A minibinder against a RelE/ParE family toxin

We begin with a 70-residue minibinder that lays its second and third helices across a type II toxin-antitoxin system RelE/ParE family toxin from Alphaproteobacteria. Every structure and binding outcome here comes from computation, not experiment.

The target: MRWEISRQASDDIDDIIRYTDTNLAADQTRDYVGGLFRSFDLLADNPEMGRVWAPERRCYIYRSHYVFYRIMTNYVVVSDIRNTRQALPEAWQTLR

The starting design: MSEEEQRRAAESLADRVVREGRRLEREGALSSIQRLLVELGLEFLAEGYYQAAKHIFRLFLKRVREAAAQ

A model of the two together, with the target as the first chain:
Amino acid sequence: MRWEISRQASDDIDDIIRYTDTNLAADQTRDYVGGLFRSFDLLADNPEMGRVWAPERRCYIYRSHYVFYRIMTNYVVVSDIRNTRQALPEAWQTLR
Amino acid sequence: MSEEEQRRAAESLADRVVREGRRLEREGALSSIQRLLVELGLEFLAEGYYQAAKHIFRLFLKRVREAAAQ
């Protein structure tokens, strides 16, 4: 199964790289970003491994980030990526 | 987009990224993170992960453009 990323998820990845570049060494950024893209391959091969978060919205935890995605017929779509410190957050809990 | 089209796009971006990276290195302006993005993208390309390679190459080029603008 293949994966796709939304425009929002692409922007979220760029933000992650900017943050880690400012706050981490380059090799730590390499490990983090490389592992993030490999997790998309993992999700495509195992689409039900993430927890159901809401209708048509699953969540996989990669290190310090929630990877939100949905399962399509022949692929998964990564919709957005949120920091676990921020994203555990209150705003989404009110939607439950 | 077919896998052949994905591969061709990734290889085309790789050519641009390598040229730009070599230029920046000659000028002493290639940052460690820029070098890392080139290396990671080429690694994914070699492994056949064309979508990941393309995305990383685009991030490199975006950062180069932004650095030039500032």

In the middle of the interface, binder Phe44, Ala52, His55 and Ile56 gather around target Phe37. Salt bridges flank them: the binder's helix 2 glutamates meet target Arg30 and Arg38, while its helix 3 pairs with target Asp14, Arg18 and Asp21. We make each variant by swapping binder residues in the best design so far, which we call the baseline.

1. We swap alanine 52, which rests on target Phe37 from helix 3, to leucine. What this produces is weaker predicted binding, so we keep alanine. Leucine also reaches target Trp3 and Asp41, but binder Tyr49 loses target Asp41, and binder Glu66 its bridge to target Arg18. The added bulk may displace useful contacts.

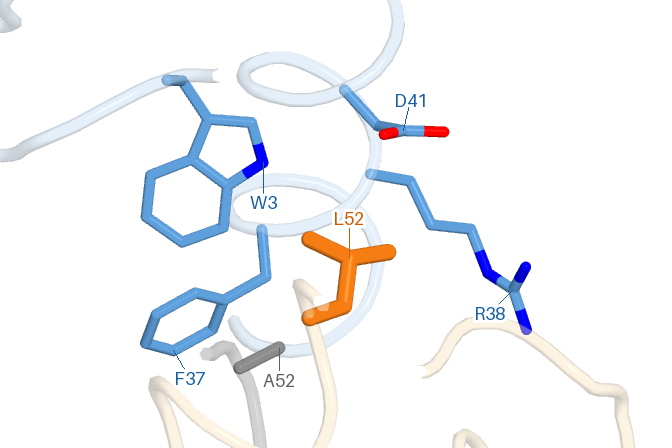
Alanine 52 to leucine, with the old side chain gray, the new one orange, and target Trp3, Phe37, Arg38 and Asp41 blue. Here and below, any dashes link polar atoms that lie close in one sampled model; the text counts only contacts that most of the models share.

2. Serine 32, on helix 2, only grazes target Ala26, and we change it to leucine. Relative to the baseline, this makes the modelled interaction weaker, and serine stays. The variant cannot be placed reliably on the target, so we have no contacts to explain why.

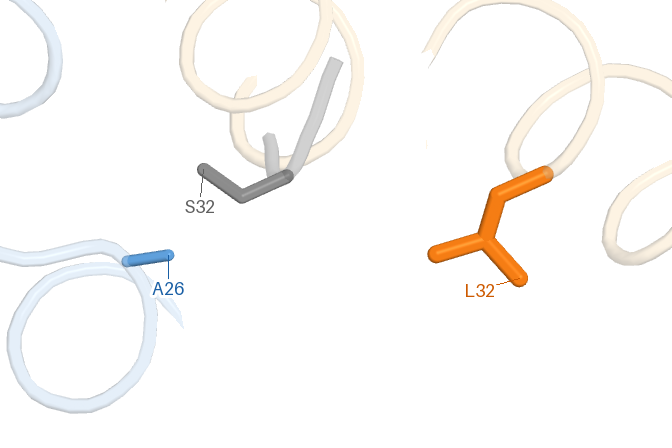
Serine 32 to leucine near target Ala26, with the variant laid onto the baseline's pose.

3. Now we swap phenylalanine 44 to aspartate, alanine 52 to tryptophan, histidine 55 to serine and glutamate 66 to valine. The first three surround target Phe37, and the last pairs with target Arg18. Versus the baseline, this variant is predicted to be much the weaker binder, and we drop it. Its placement is uncertain. Disrupted packing around target Phe37 is plausible, but we cannot blame any single swap.

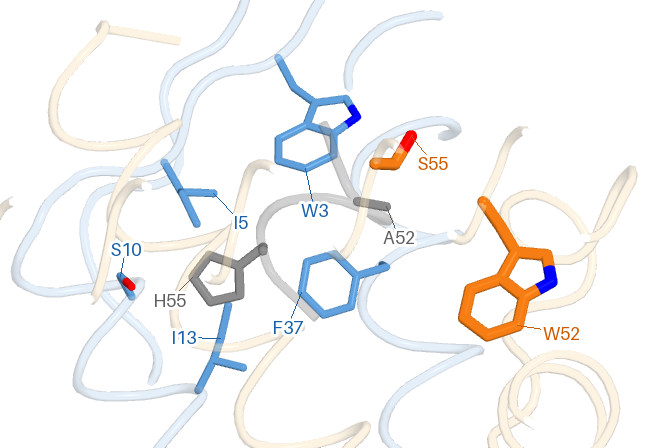
Histidine 55 to serine and alanine 52 to tryptophan, overlaid on the baseline's pose near target Trp3, Ile5, Ser10 and Phe37.

4. We change arginine 63 to histidine. This helix 3 arginine bridges to target Asp21 but lies near the positive charge of target Arg18. Predicted binding improves greatly, and this becomes the baseline. His63 hydrogen-bonds to target Asp14 and leans on target Arg18, while binder Ser32 and Ile33 pick up target Asp21 and Arg18, respectively. A shorter, mostly neutral side chain probably relieves repulsion and lets this end settle.

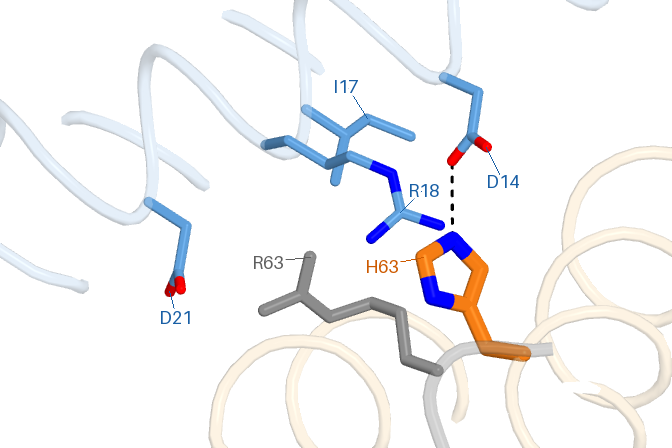
Arginine 63 to histidine among target Asp14, Ile17, Arg18 and Asp21.

5. Leucine 36, on helix 2, lies against target Arg30, and we swap it to methionine. Carrying this swap, the binder forms a computed interaction that roughly matches the baseline's, so we leave it aside. Methionine touches the same arginine, apparently doing the same nonpolar job.

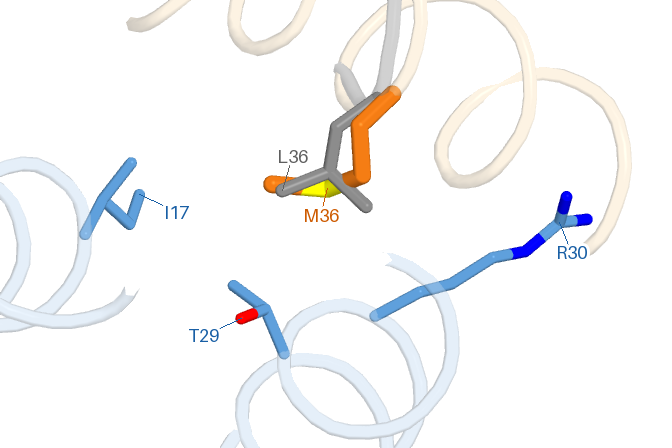
Leucine 36 to methionine beside target Ile17, Thr29 and Arg30.

6. We swap glutamate 43 to aspartate, phenylalanine 44 to glutamate, glutamate 47 to lysine and glutamate 66 to asparagine. Between them, the old glutamates bridge to target Arg18, Arg30 and Arg38, while the phenylalanine covers target Gly34, Phe37 and Arg38. What we get is essentially unaltered predicted binding, and the baseline stands. Glu44 now pairs with target Arg38, and the other three hold no lasting contact. That bridge, with fresh packing by binder Leu36 and Leu37, may offset the losses.

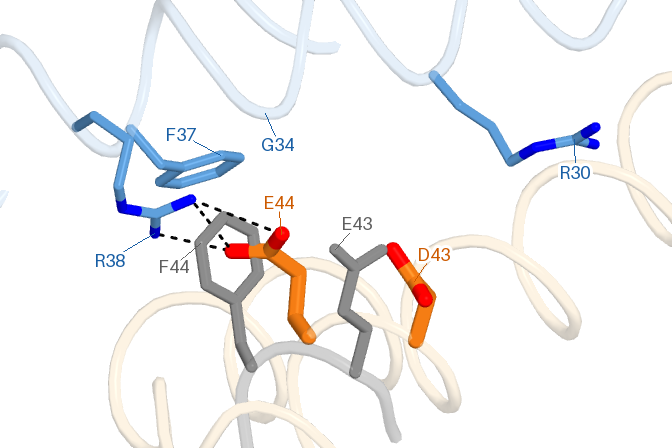
Phenylalanine 44 to glutamate and glutamate 43 to aspartate, facing target Arg30, Gly34, Phe37 and Arg38.

7. Here we change glutamate 39 to arginine, glutamine 51 to phenylalanine, leucine 59 to lysine and glutamate 66 to aspartate. On the target, the glutamates pair with Arg30 and Arg18, the glutamine hydrogen-bonds to the Trp3 backbone, and the leucine skims Ser10, Ile13, Ile17 and Phe37. These swaps make the predicted interaction weaker, and we discard them. Lys59 bridges to target Asp14, but binder Lys62 and His63 lose their bonds to it. Arg39 faces a like charge in target Arg30, Phe51 lacks the backbone bond, and Asp66 disengages. Any of these could contribute.

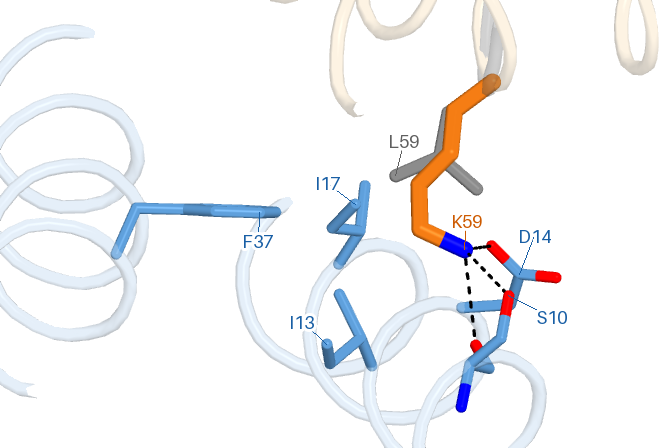
Leucine 59 to lysine among target Ser10, Ile13, Asp14, Ile17 and Phe37.

8. We swap glutamine 6 to proline, leucine 40 to tyrosine, glutamate 43 to arginine and glutamate 66 to serine. On the target, the glutamine brushes Arg2, the leucine sits on Val33 and Gly34, and the glutamates engage Arg18, Arg30 and Arg38. This variant is expected to be the weaker binder, so the baseline holds. The binder shifts, bringing Tyr40 to target Trp3, Phe37 and Asp41, and Arg43 to target Asp41 and Arg2. Binder Ser32 and Ile33 leave their old partners. Perhaps the original seat cannot accommodate the larger ring or the reversed charge.

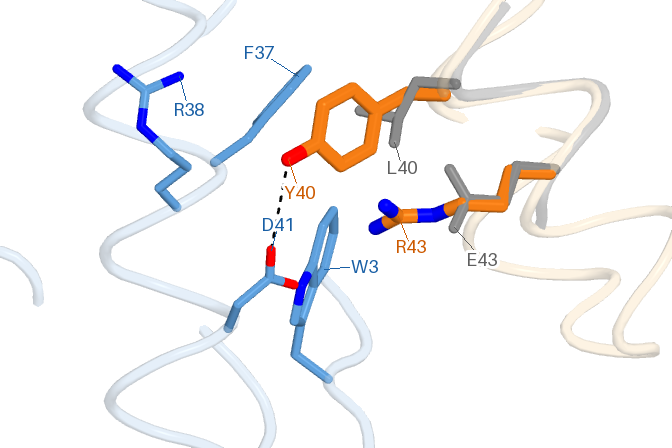
Leucine 40 to tyrosine and glutamate 43 to arginine near target Trp3, Phe37, Arg38 and Asp41, with the old binder laid onto the new pose.

9. We change glutamine 6, on helix 1 at the edge of target Arg2, to lysine, and isoleucine 56, on target Phe37, to methionine. Predicted binding deteriorates sharply, and we keep neither. Lys6 puts positive charge near target Arg2. Met56 still touches target Phe37, but binder Glu43 loses its bridge to target Arg38. Repulsion, a longer side chain in the core, or both may be responsible.

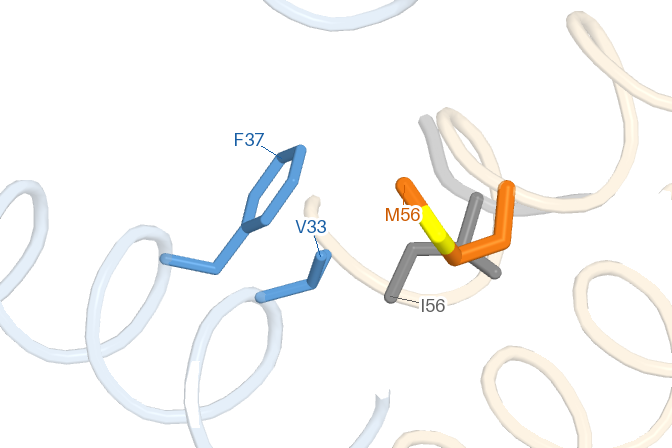
Isoleucine 56 to methionine beside target Val33 and Phe37.

10. On helix 3, we swap histidine 55 to leucine and isoleucine 56 to alanine. The histidine currently touches target Trp3 and Ile5, and the isoleucine target Phe37. Carrying both swaps, the binder forms a stronger modelled interaction and becomes the baseline. Leu55 keeps those partners and adds target Phe37 and Phe40, while Ala56 still reaches target Phe37. Leucine probably suits this hydrophobic patch, and alanine may make room, though we cannot separate their effects.

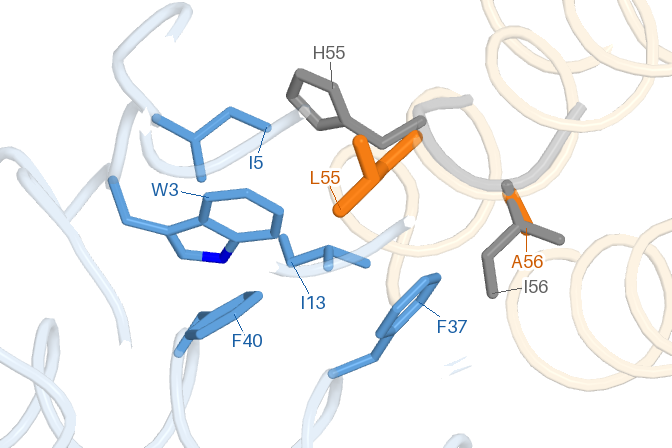
Histidine 55 to leucine and isoleucine 56 to alanine, with target Trp3, Ile5, Ile13, Phe37 and Phe40.

11. We swap leucine 36 to methionine, phenylalanine 44 to leucine, alanine 52 to proline and leucine 59 to phenylalanine. The first rests on target Arg30 and Val33, and the second on target Gly34, Phe37 and Arg38; the others only graze target Phe37 and its surroundings. What these swaps produce is tighter predicted binding, and all four enter the baseline. Phe59 packs against target Ser10, Ile13, Asp14, Ile17 and Phe37, and Pro52 against target Trp3, Phe37 and Asp41. Met36 and Leu44 stay on target Arg30 and Arg38, respectively. Filling loose spaces is a likely reason, but the credit belongs to the group.

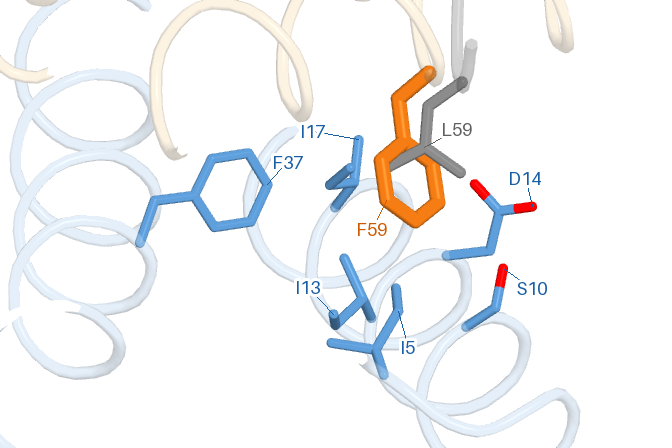
Leucine 59 to phenylalanine among target Ser10, Ile13, Asp14, Ile17 and Phe37.

12. We change glutamate 47 to lysine and lysine 62 to isoleucine, positions that bridge to target Arg38 and Asp14, respectively. The computed interaction is neither clearly stronger nor weaker, and the baseline stays. Both bridges disappear, as does that from binder Glu43 to target Arg38. Such pairs may add little because water competes for their charges.

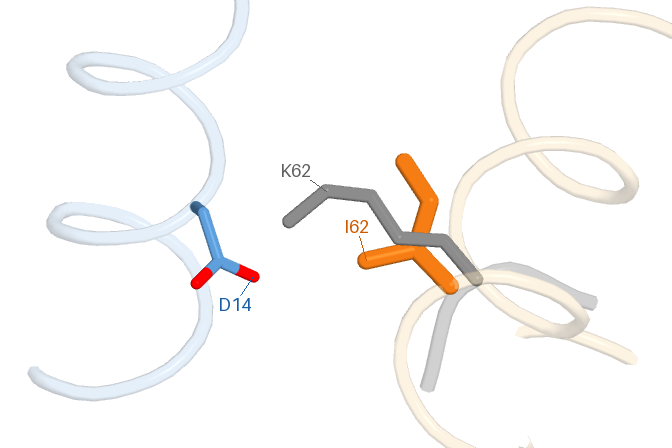
Lysine 62 to isoleucine beside target Asp14.

13. We swap glycine 21, on helix 1, to alanine, and lysine 54, on helix 3, to arginine. Neither has a consistent partner on the target. The variant is predicted to be about an equally good binder, and we do not adopt it. The new side chains also stay off the target, which probably explains the result.

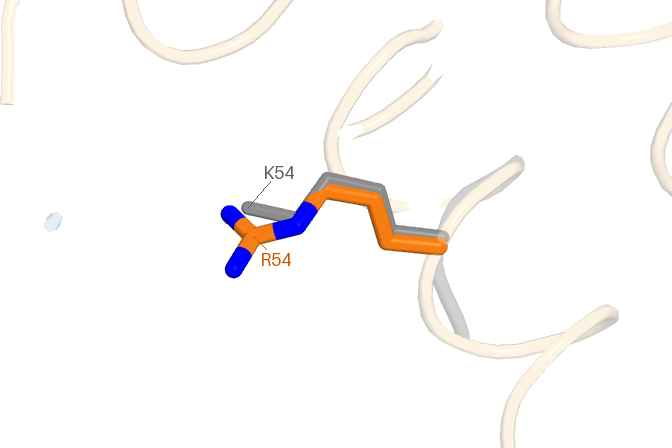
Lysine 54 to arginine, with no target residue near enough to draw.

14. We change isoleucine 33 to histidine and phenylalanine 59 to leucine. The isoleucine lies on target Ile17, Arg18 and Asp21, and the phenylalanine spans the patch around target Ile13. Modelled binding deteriorates, so we retain the baseline. His33 keeps only target Ile17, Leu59 keeps only target Phe37, and binder Ser32 loses its hydrogen bond to target Asp21. Thinner packing along this target helix is the likely cost, from either swap or both.

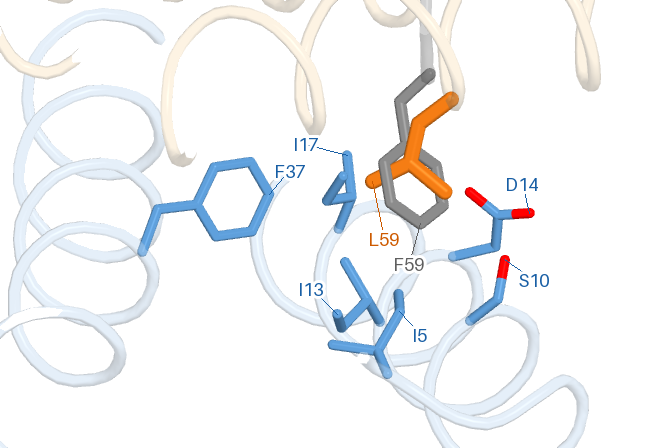
Phenylalanine 59 to leucine among target Ser10, Ile13, Asp14, Ile17 and Phe37.

15. We swap glutamine 6 to glutamate and tyrosine 49 to glutamate. The glutamine just reaches target Arg2, while the tyrosine, in a loop, covers target Arg38 and Asp41. With these swaps, the predicted interaction about matches that of the baseline, which we keep. Glu6 bridges to target Arg2, whereas Glu49 gives up the packing and sits near the like charge of target Asp41. The effects could cancel, or both could be small.

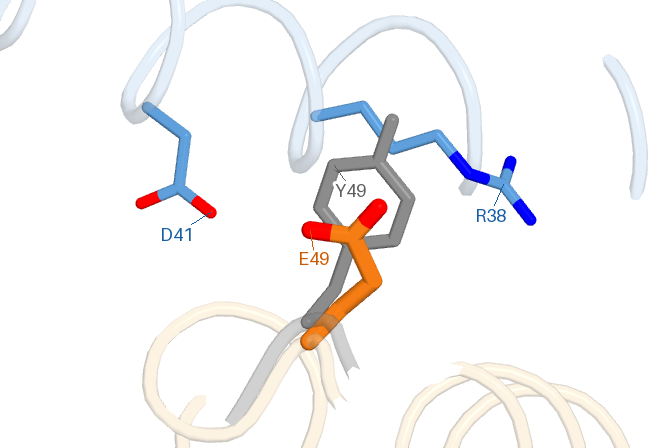
Tyrosine 49 to glutamate beside target Arg38 and Asp41.

16. We change glutamine 6, in glancing contact with target Arg2, to glutamate on its own. What this produces is practically unaltered predicted binding, and the baseline remains. The salt bridge to target Arg2 forms again, suggesting that neither swap in the previous variant matters much.

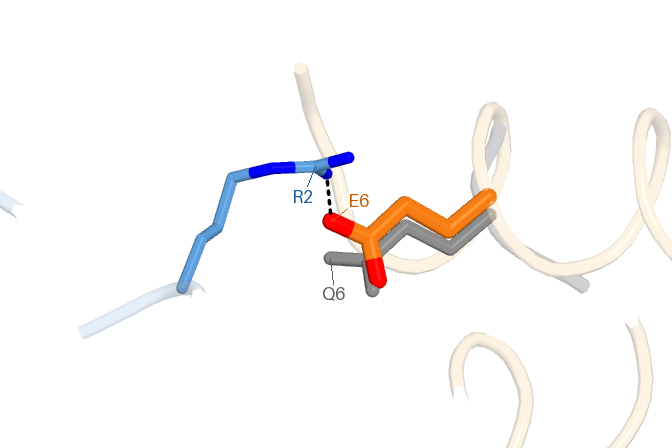
Glutamine 6 to glutamate beside target Arg2.

Our best design overall is variant 11: MSEEEQRRAAESLADRVVREGRRLEREGALSSIQRMLVELGLELLAEGYYQPAKLAFRFFLKHVREAAAQ

It carries Met36, Leu44, Pro52, Leu55, Ala56, Phe59 and His63. Its interface is confidently modelled, and its predicted binding is far better than the starting design's.

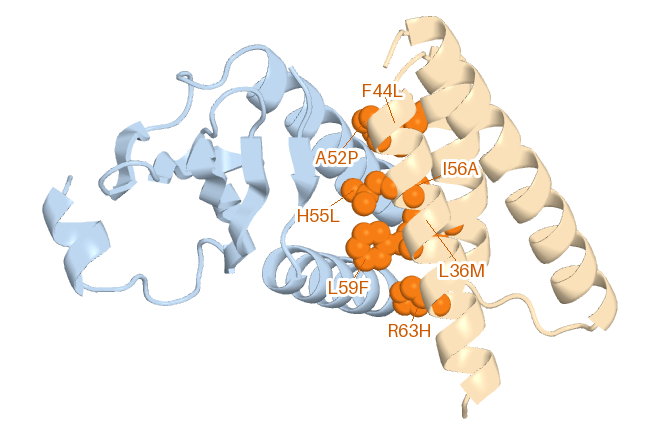
The final complex, with the target pale blue, the binder pale orange, and side chains that differ from the start as orange spheres.

So what does this target want? The predictions favor a fitted nonpolar core around target Phe37. On the binder, that means leucines at 40, 44 and 55, compact residues at 52 and 56, and phenylalanine at 59, with Ile33 covering target Ile17. Most of this evidence comes from grouped swaps. The clearest single lesson is at binder position 63, where histidine is much preferred to arginine beside target Arg18.

Around the rim, the favored design hydrogen-bonds through Ser32 to target Asp21 and through Gln51 to target Trp3, and offers Glu39, Glu43 and Glu47 to target Arg30 and Arg38. Several salt bridges appear dispensable, however, and adding one to target Arg2 brings no clear predicted gain. The predictions argue against leucine at binder positions 32 and 52. More tentatively, they caution against positive charge at 6, 39, 43 or 59, tyrosine at 40 and methionine at 56.